# Mutating a minibinder against a PadR family transcriptional regulator

The surface this binder covers is a stretch of beta strand and adjoining loop, where aromatic and aliphatic side chains lie among charged ones. It belongs to a PadR family transcriptional regulator from the Bacteroidota/Chlorobiota group.

Target sequence, possibly one domain of the protein: MKNISKELMGASAIPIILSVLQSGDSYGYEIVQKVKDLGKDKIQWNEPSIYPVLKKLESSGMIKSYWKVLEGERPRKYYTLLADGKEQLKQNMAEWDIVYAIFGKLKTELS

Starting minibinder, 74 residues: SSNAKPLKRPLTTYEDALEAVKQRKWLMVFLKNEKPGVYTLKVTAKDKNGKIVDYTFEITKEQFDEVSNVLKNQ

The two are predicted to dock like this:
Amino acid sequence: MKNISKELMGASAIPIILSVLQSGDSYGYEIVQKVKDLGKDKIQWNEPSIYPVLKKLESSGMIKSYWKVLEGERPRKYYTLLADGKEQLKQNMAEWDIVYAIFGKLKTELS
Amino acid sequence: SSNAKPLKRPLTTYEDALEAVKQRKWLMVFLKNEKPGVYTLKVTAKDKNGKIVDYTFEITKEQFDEVSNVLKNQ
């Protein structure tokens, strides 16, 4: 099966990232791995491709970052979902629900 | 278990905390921009008795950037 298109990945990137962060704080590499697992390797994200999106989400107040470094481990920049980000996610998911419902009706429509 | 050496004295100033960060005398460092103009540095370390203690500092943006650079280069 082919990977999903760049256009669909781009359109879905924000709600996907916000959804991952709703489950708990995370860092760039971990977000990429979670999305890869959920998409069964059909989503072609890597760390360089998600950082512009994370930067945009932070600058718009949807998420916030912090450093957490445990002794002997690599420094990691964590992201946490903010209230505005939770609200944005709700709106994004409602929009996708509408689109999905339309597809469902068209697929099951009979004469 | 931790390899971090205990502190000889409490961290009372930002300069104390920065030096401890540079010398890797810590178990955890937490660095966050809480909101515009408000920055937090927390250092978790062993005191001289081996007790794990958190030292928390409200810091300036310049100090936040300074610690961030130190952590990135370690």

On the target, the site comprises Lys64, Tyr66, Trp67, Lys68, Val69 and Leu70 in strand structure, with Glu71 and Pro75 in loops. All structures here are computed, as is each verdict on whether a mutation helps, harms or leaves binding alone; nothing is measured.

Each candidate is made from the running best and compared with it, and mutated residues always belong to the binder. The starting design is the first running best. It cannot be placed reliably on the target, so its contacts are unknown.

## Met28 to Tyr

The first candidate replaces a flexible methionine in the binder's first strand with aromatic tyrosine. Predicted binding is weaker. No dependable pose emerges to show why.

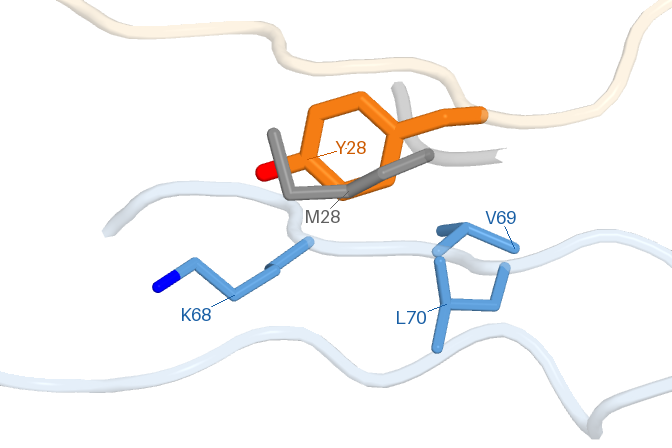
Met28 to Tyr, with the old side chain in gray, the new one in orange, and target Lys68, Val69 and Leu70 in blue. Each close-up shows one of several predicted models, with close polar atoms joined by dashes; a bond that most other predictions lack is treated as absent in the text.

## Lys32 to Phe

Further along that strand, Lys32 trades its positive charge for a hydrophobic ring. Predicted binding is essentially unchanged, and the starting design stays. The binder's placement remains uncertain.

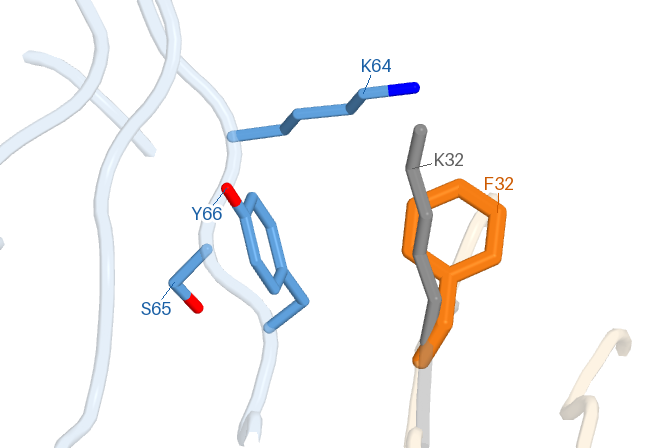
Lys32 to Phe, with target Lys64, Ser65 and Tyr66.

## Leu27 to Glu and Met28 to Gln

Two neighboring hydrophobic strand residues become polar, one of them charged. The pair weakens predicted binding. Lost nonpolar surface may matter, but there is no reliable pose to confirm it.

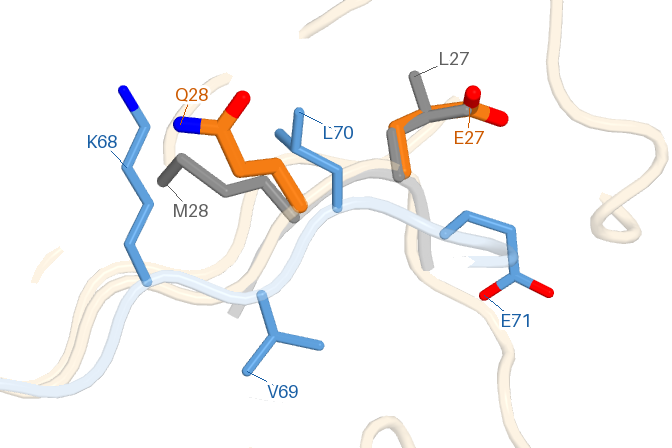
Leu27 to Glu and Met28 to Gln, with target Lys68 through Glu71.

## Leu71 to Ala

Leu71, in the binder's second helix, is trimmed to a methyl group. This candidate is predicted to bind more weakly. Its contacts are unresolved, though the result suggests that leucine's bulk is useful.

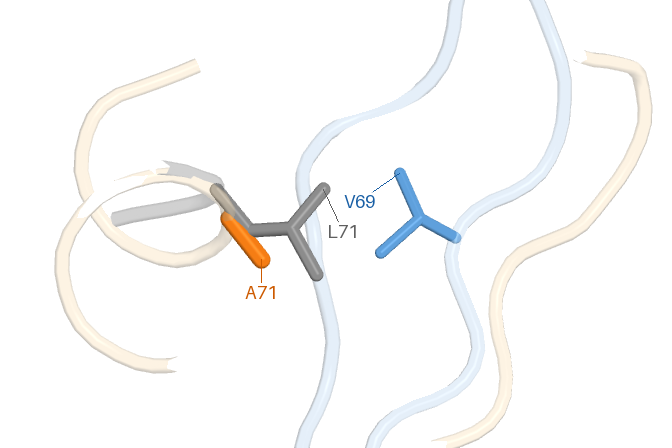
Leu71 to Ala, beside target Val69.

## Leu27 to Ala and Leu31 to Arg

One strand leucine shrinks while another becomes long and positively charged. Computed binding weakens. With two mutations and no settled pose, neither can be singled out.

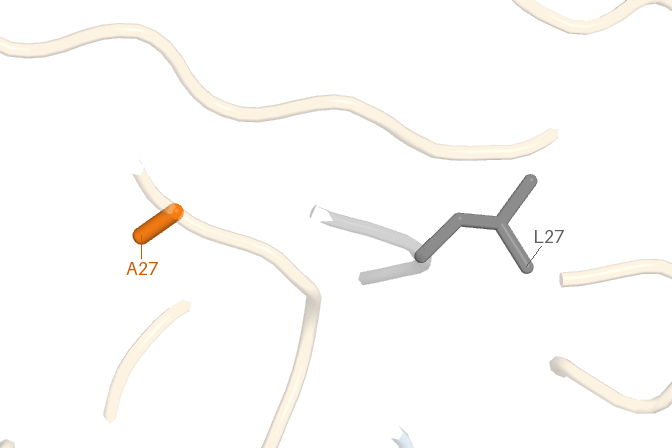
Leu27 to Ala, with the old binder laid onto the new pose and no target residue near enough to draw.

## Leu27 to Ile and Leu71 to Gly

Here Leu27 becomes its beta-branched isomer, and Leu71 loses its side chain. The result is weaker predicted binding, still without a clear placement. Glycine removes packing surface and tends to destabilize helices, making it a plausible cause, although isoleucine may contribute.

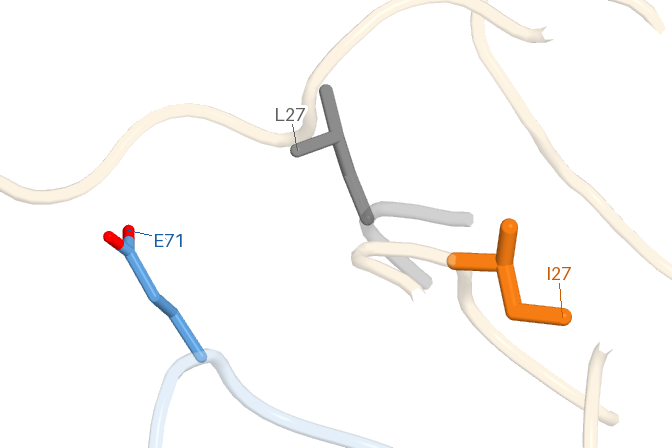
Leu27 to Ile, beside target Glu71.

## Val29 to Glu

An acidic side chain replaces Val29 in the first strand. Binding is predicted to be weaker. No contacts can be assigned, but valine favors beta structure more than glutamate does, so the strand may suffer.

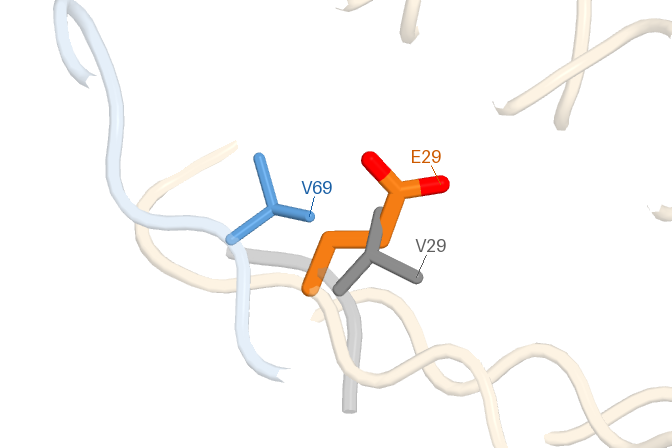
Val29 to Glu, beside target Val69.

## Met28 to Arg

Arginine keeps position 28 long and flexible while adding a charge. Predicted binding falls, and the pose stays undefined. Together with the tyrosine result, this suggests a preference for a side chain that is both slender and nonpolar.

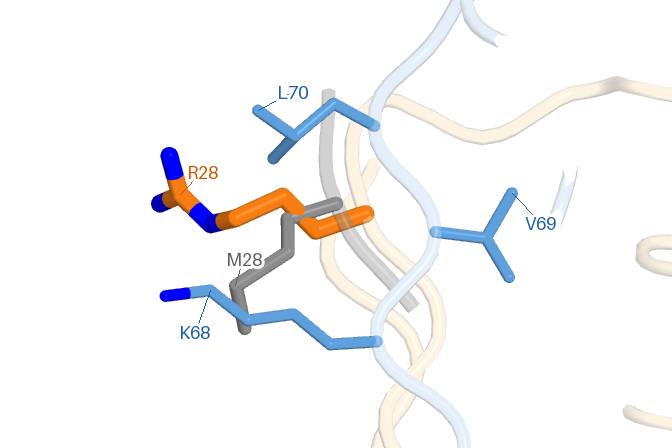
Met28 to Arg, with target Lys68, Val69 and Leu70.

## Trp26 to Tyr

In the loop just before the first strand, Trp26 gives way to a smaller aromatic residue. Predicted binding is stronger, and this candidate becomes the running best.

The binder now takes a well-defined pose, with Tyr26 resting against target Val69. The smaller ring may fit more easily beside the target, though tryptophan's unknown contacts prevent a direct comparison.

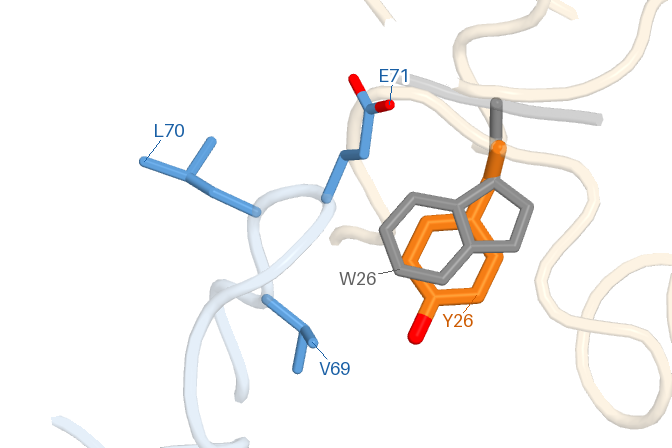
Trp26 to Tyr, with target Val69, Leu70 and Glu71.

## Phe30 to Trp and Asn33 to Asp

With Tyr26 carried forward, strand residue Phe30 lies against target Tyr66, and Asn33 grazes target Lys64. Enlarging the first and making the second acidic gives weaker predicted binding. The defined pose is lost, so any attraction between aspartate and lysine appears insufficient to offset the pair's cost.

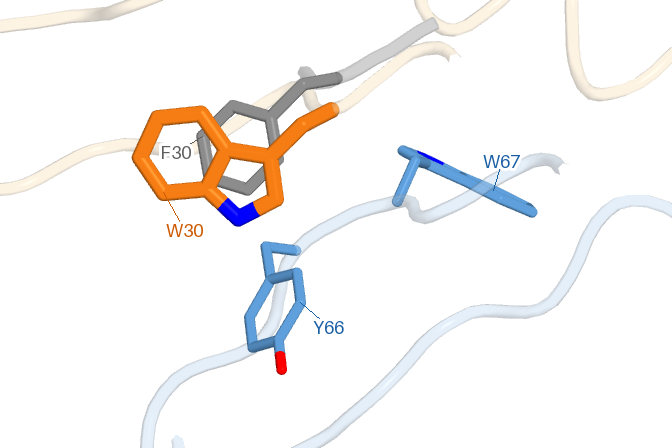
Phe30 to Trp, with target Tyr66 and Trp67.

## Met28 to Phe and Phe30 to Met

Met28, which touches target Lys68 and Leu70, swaps identities with Phe30, which touches target Tyr66. Modelled binding is weaker, and the placement becomes unreliable. A ring at position 28 may fit poorly, as tyrosine suggested, but the swap does not isolate that effect.

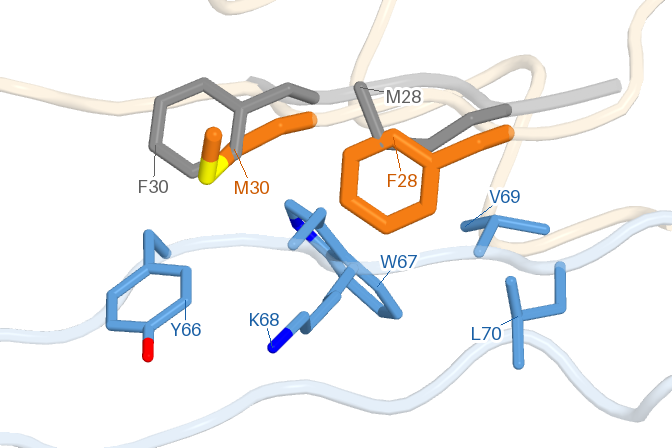
Met28 to Phe and Phe30 to Met, with target Tyr66 through Leu70.

## Val29 to Ala

Val29 shares a backbone hydrogen bond with target Val69. Shortening it to alanine weakens predicted binding and leaves no trustworthy pose. Alanine has the same backbone groups but, like glutamate, is less inclined to form a strand, so valine may help hold those groups in position.

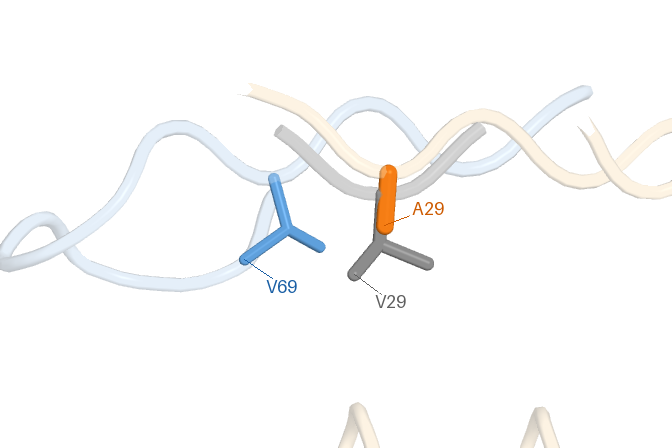
Val29 to Ala, beside target Val69.

## Ser68 to Val

Ser68, in the second helix, only brushes target Trp67. With valine there, predicted binding is stronger, and Val68 joins Tyr26 in the running best.

Valine packs against target Trp67, whose broad indole ring probably suits a nonpolar partner better than a small hydroxyl. Elsewhere, binder Asn33 gains a backbone hydrogen bond to target Lys64, while binder Ala4 and Tyr26 lose their packing against target Glu71 and Val69, respectively. That Tyr26 contact therefore seems dispensable.

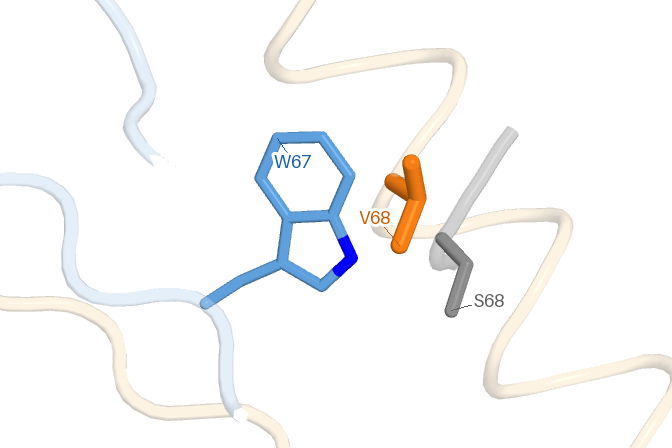
Ser68 to Val, beside target Trp67.

## Val29 to Glu, with Tyr26 and Val68 present

Glutamate is tried again at position 29, where the backbone of valine bonds to that of target Val69. Predicted binding is far weaker, and the binder can no longer be placed with confidence. Poorer strand formation would fit all the results here, and a charge near the target's valine may add to the cost.

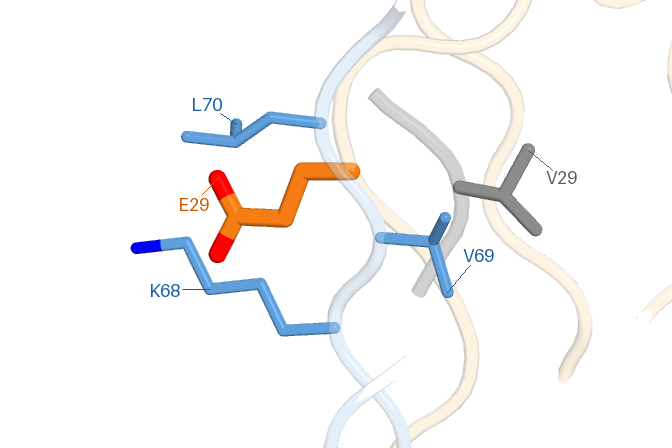
Val29 to Glu, laid onto the earlier design's pose, with target Lys68, Val69 and Leu70.

## Leu71 to Gln

Binder Leu71 leans on target Val69, and glutamine offers similar size with a polar tip. Computed binding drops sharply, and the pose becomes uncertain. Since alanine also fared poorly, this helix position appears to need both bulk and hydrophobicity.

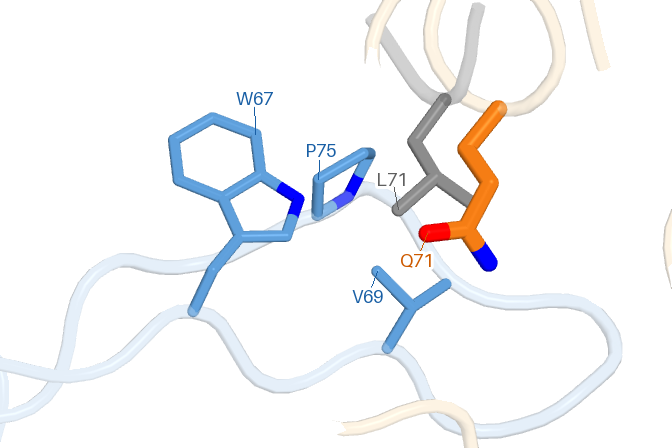
Leu71 to Gln, with target Trp67, Val69 and Pro75.

## Leu27 to Pro and Lys32 to Arg

Leu27 pairs through its backbone with target Glu71, while Lys32 lies against target Tyr66. Introducing proline and arginine makes predicted binding much weaker. Both contacts survive, so they do not explain the loss. Proline's constrained backbone may strain the strand, but it is not tested alone.

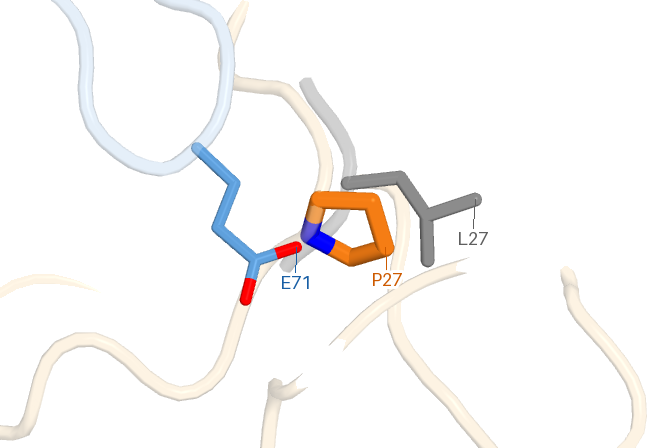
Leu27 to Pro, beside target Glu71.

## Phe30 to Arg and Leu31 to Ala

Phe30 touches target Tyr66, and Leu31 meets target Trp67 through both packing and a backbone hydrogen bond. The candidate with arginine and alanine is expected to bind more weakly.

Arg30 still reaches target Tyr66, and binder Tyr26 regains contact with target Val69. Ala31 keeps the hydrogen bond but loses the packing. Reduced cover for the target's tryptophan is one possible reason, and the new charge is another.

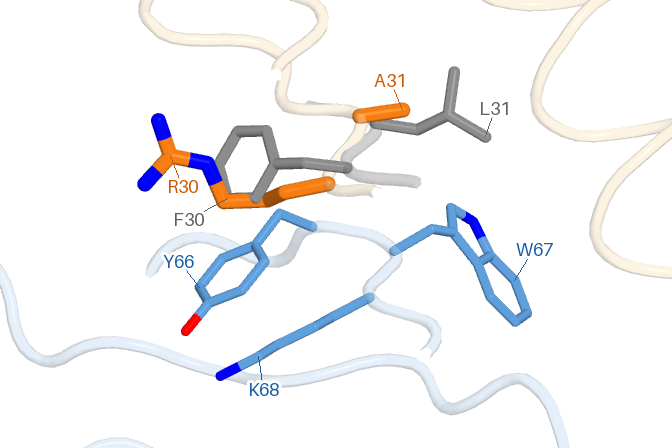
Phe30 to Arg and Leu31 to Ala, with target Tyr66, Trp67 and Lys68.

## Phe30 to Trp and Phe64 to Tyr

This candidate enlarges Phe30, next to target Tyr66, and adds a hydroxyl to Phe64, a second-helix residue that scarcely reaches target Trp67. Predicted binding comes out weaker.

Trp30 retains the contact with target Tyr66, while Tyr64 both packs against and hydrogen bonds to target Trp67. These contacts do not account for the decline, a reminder that added interactions need not improve a design.

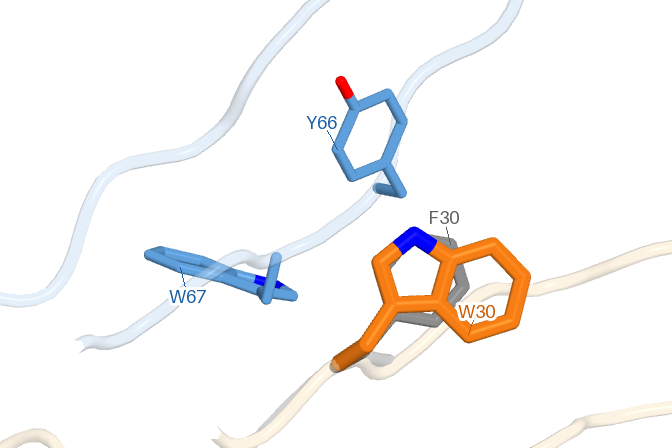
Phe30 to Trp, with target Tyr66 and Trp67.

## Phe30 to Ile and Val68 to Leu

Phe30, against target Tyr66, becomes aliphatic, and Val68, against target Trp67, grows by one carbon. Together they strengthen predicted binding, giving a new running best.

Ile30 packs against target Lys68 instead of Tyr66. Leu68 maintains contact with target Trp67, while binder Leu31 stops packing there. Isoleucine may favor the strand conformation, and leucine may cover the indole more fully, but their contributions cannot be separated.

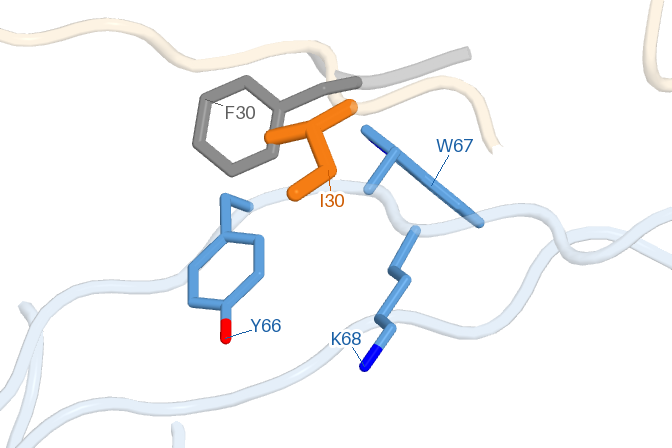
Phe30 to Ile, with target Tyr66, Trp67 and Lys68.

## Trp26 to Tyr, Phe30 to Ile and Ser68 to Leu together

The overall best design carries these three mutations. Its predicted binding is far stronger than that of the start, and its interface is modelled with confidence.

Final sequence: SSNAKPLKRPLTTYEDALEAVKQRKYLMVILKNEKPGVYTLKVTAKDKNGKIVDYTFEITKEQFDEVLNVLKNQ

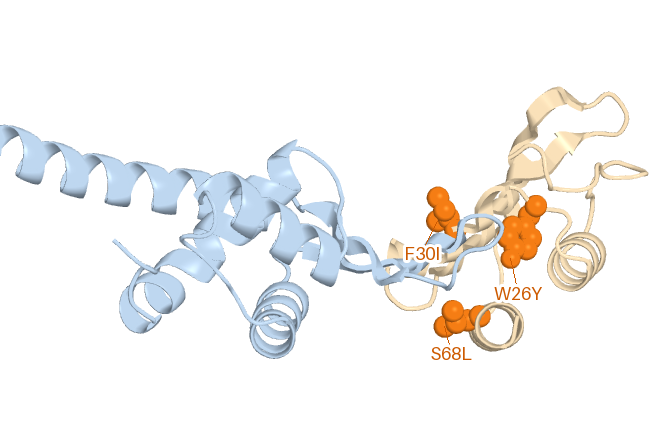
The final complex, with the target in pale blue, the binder in pale orange, and side chains that differ from the start as orange spheres.

The predictions favor a binder that pairs a strand with the target's strand. The backbones of binder Leu27, Val29 and Leu31 hydrogen bond to those of target Glu71, Val69 and Trp67, respectively, and binder Ala4 adds a backbone hydrogen bond to target Glu71. Beta-branched valine is preferred at position 29.

Along that binder strand, flexible, nonpolar Met28 meets target Lys68 and Leu70, aliphatic Ile30 meets target Lys68, and Lys32 meets target Tyr66. From the helix, the predictions favor substantial aliphatic side chains, with Leu68 on target Trp67 and Leu71 on target Val69, while binder Lys72 also rests on that tryptophan. In the loop, tyrosine is preferred to tryptophan at binder position 26, even without a lasting contact.

On the binder, the predictions argue against tyrosine or arginine at 28, alanine or glutamate at 29, and small or polar residues at 68 and 71. Proline at 27, tryptophan at 30 and replacements for Leu31 also look unfavorable, although that evidence comes only from paired mutations.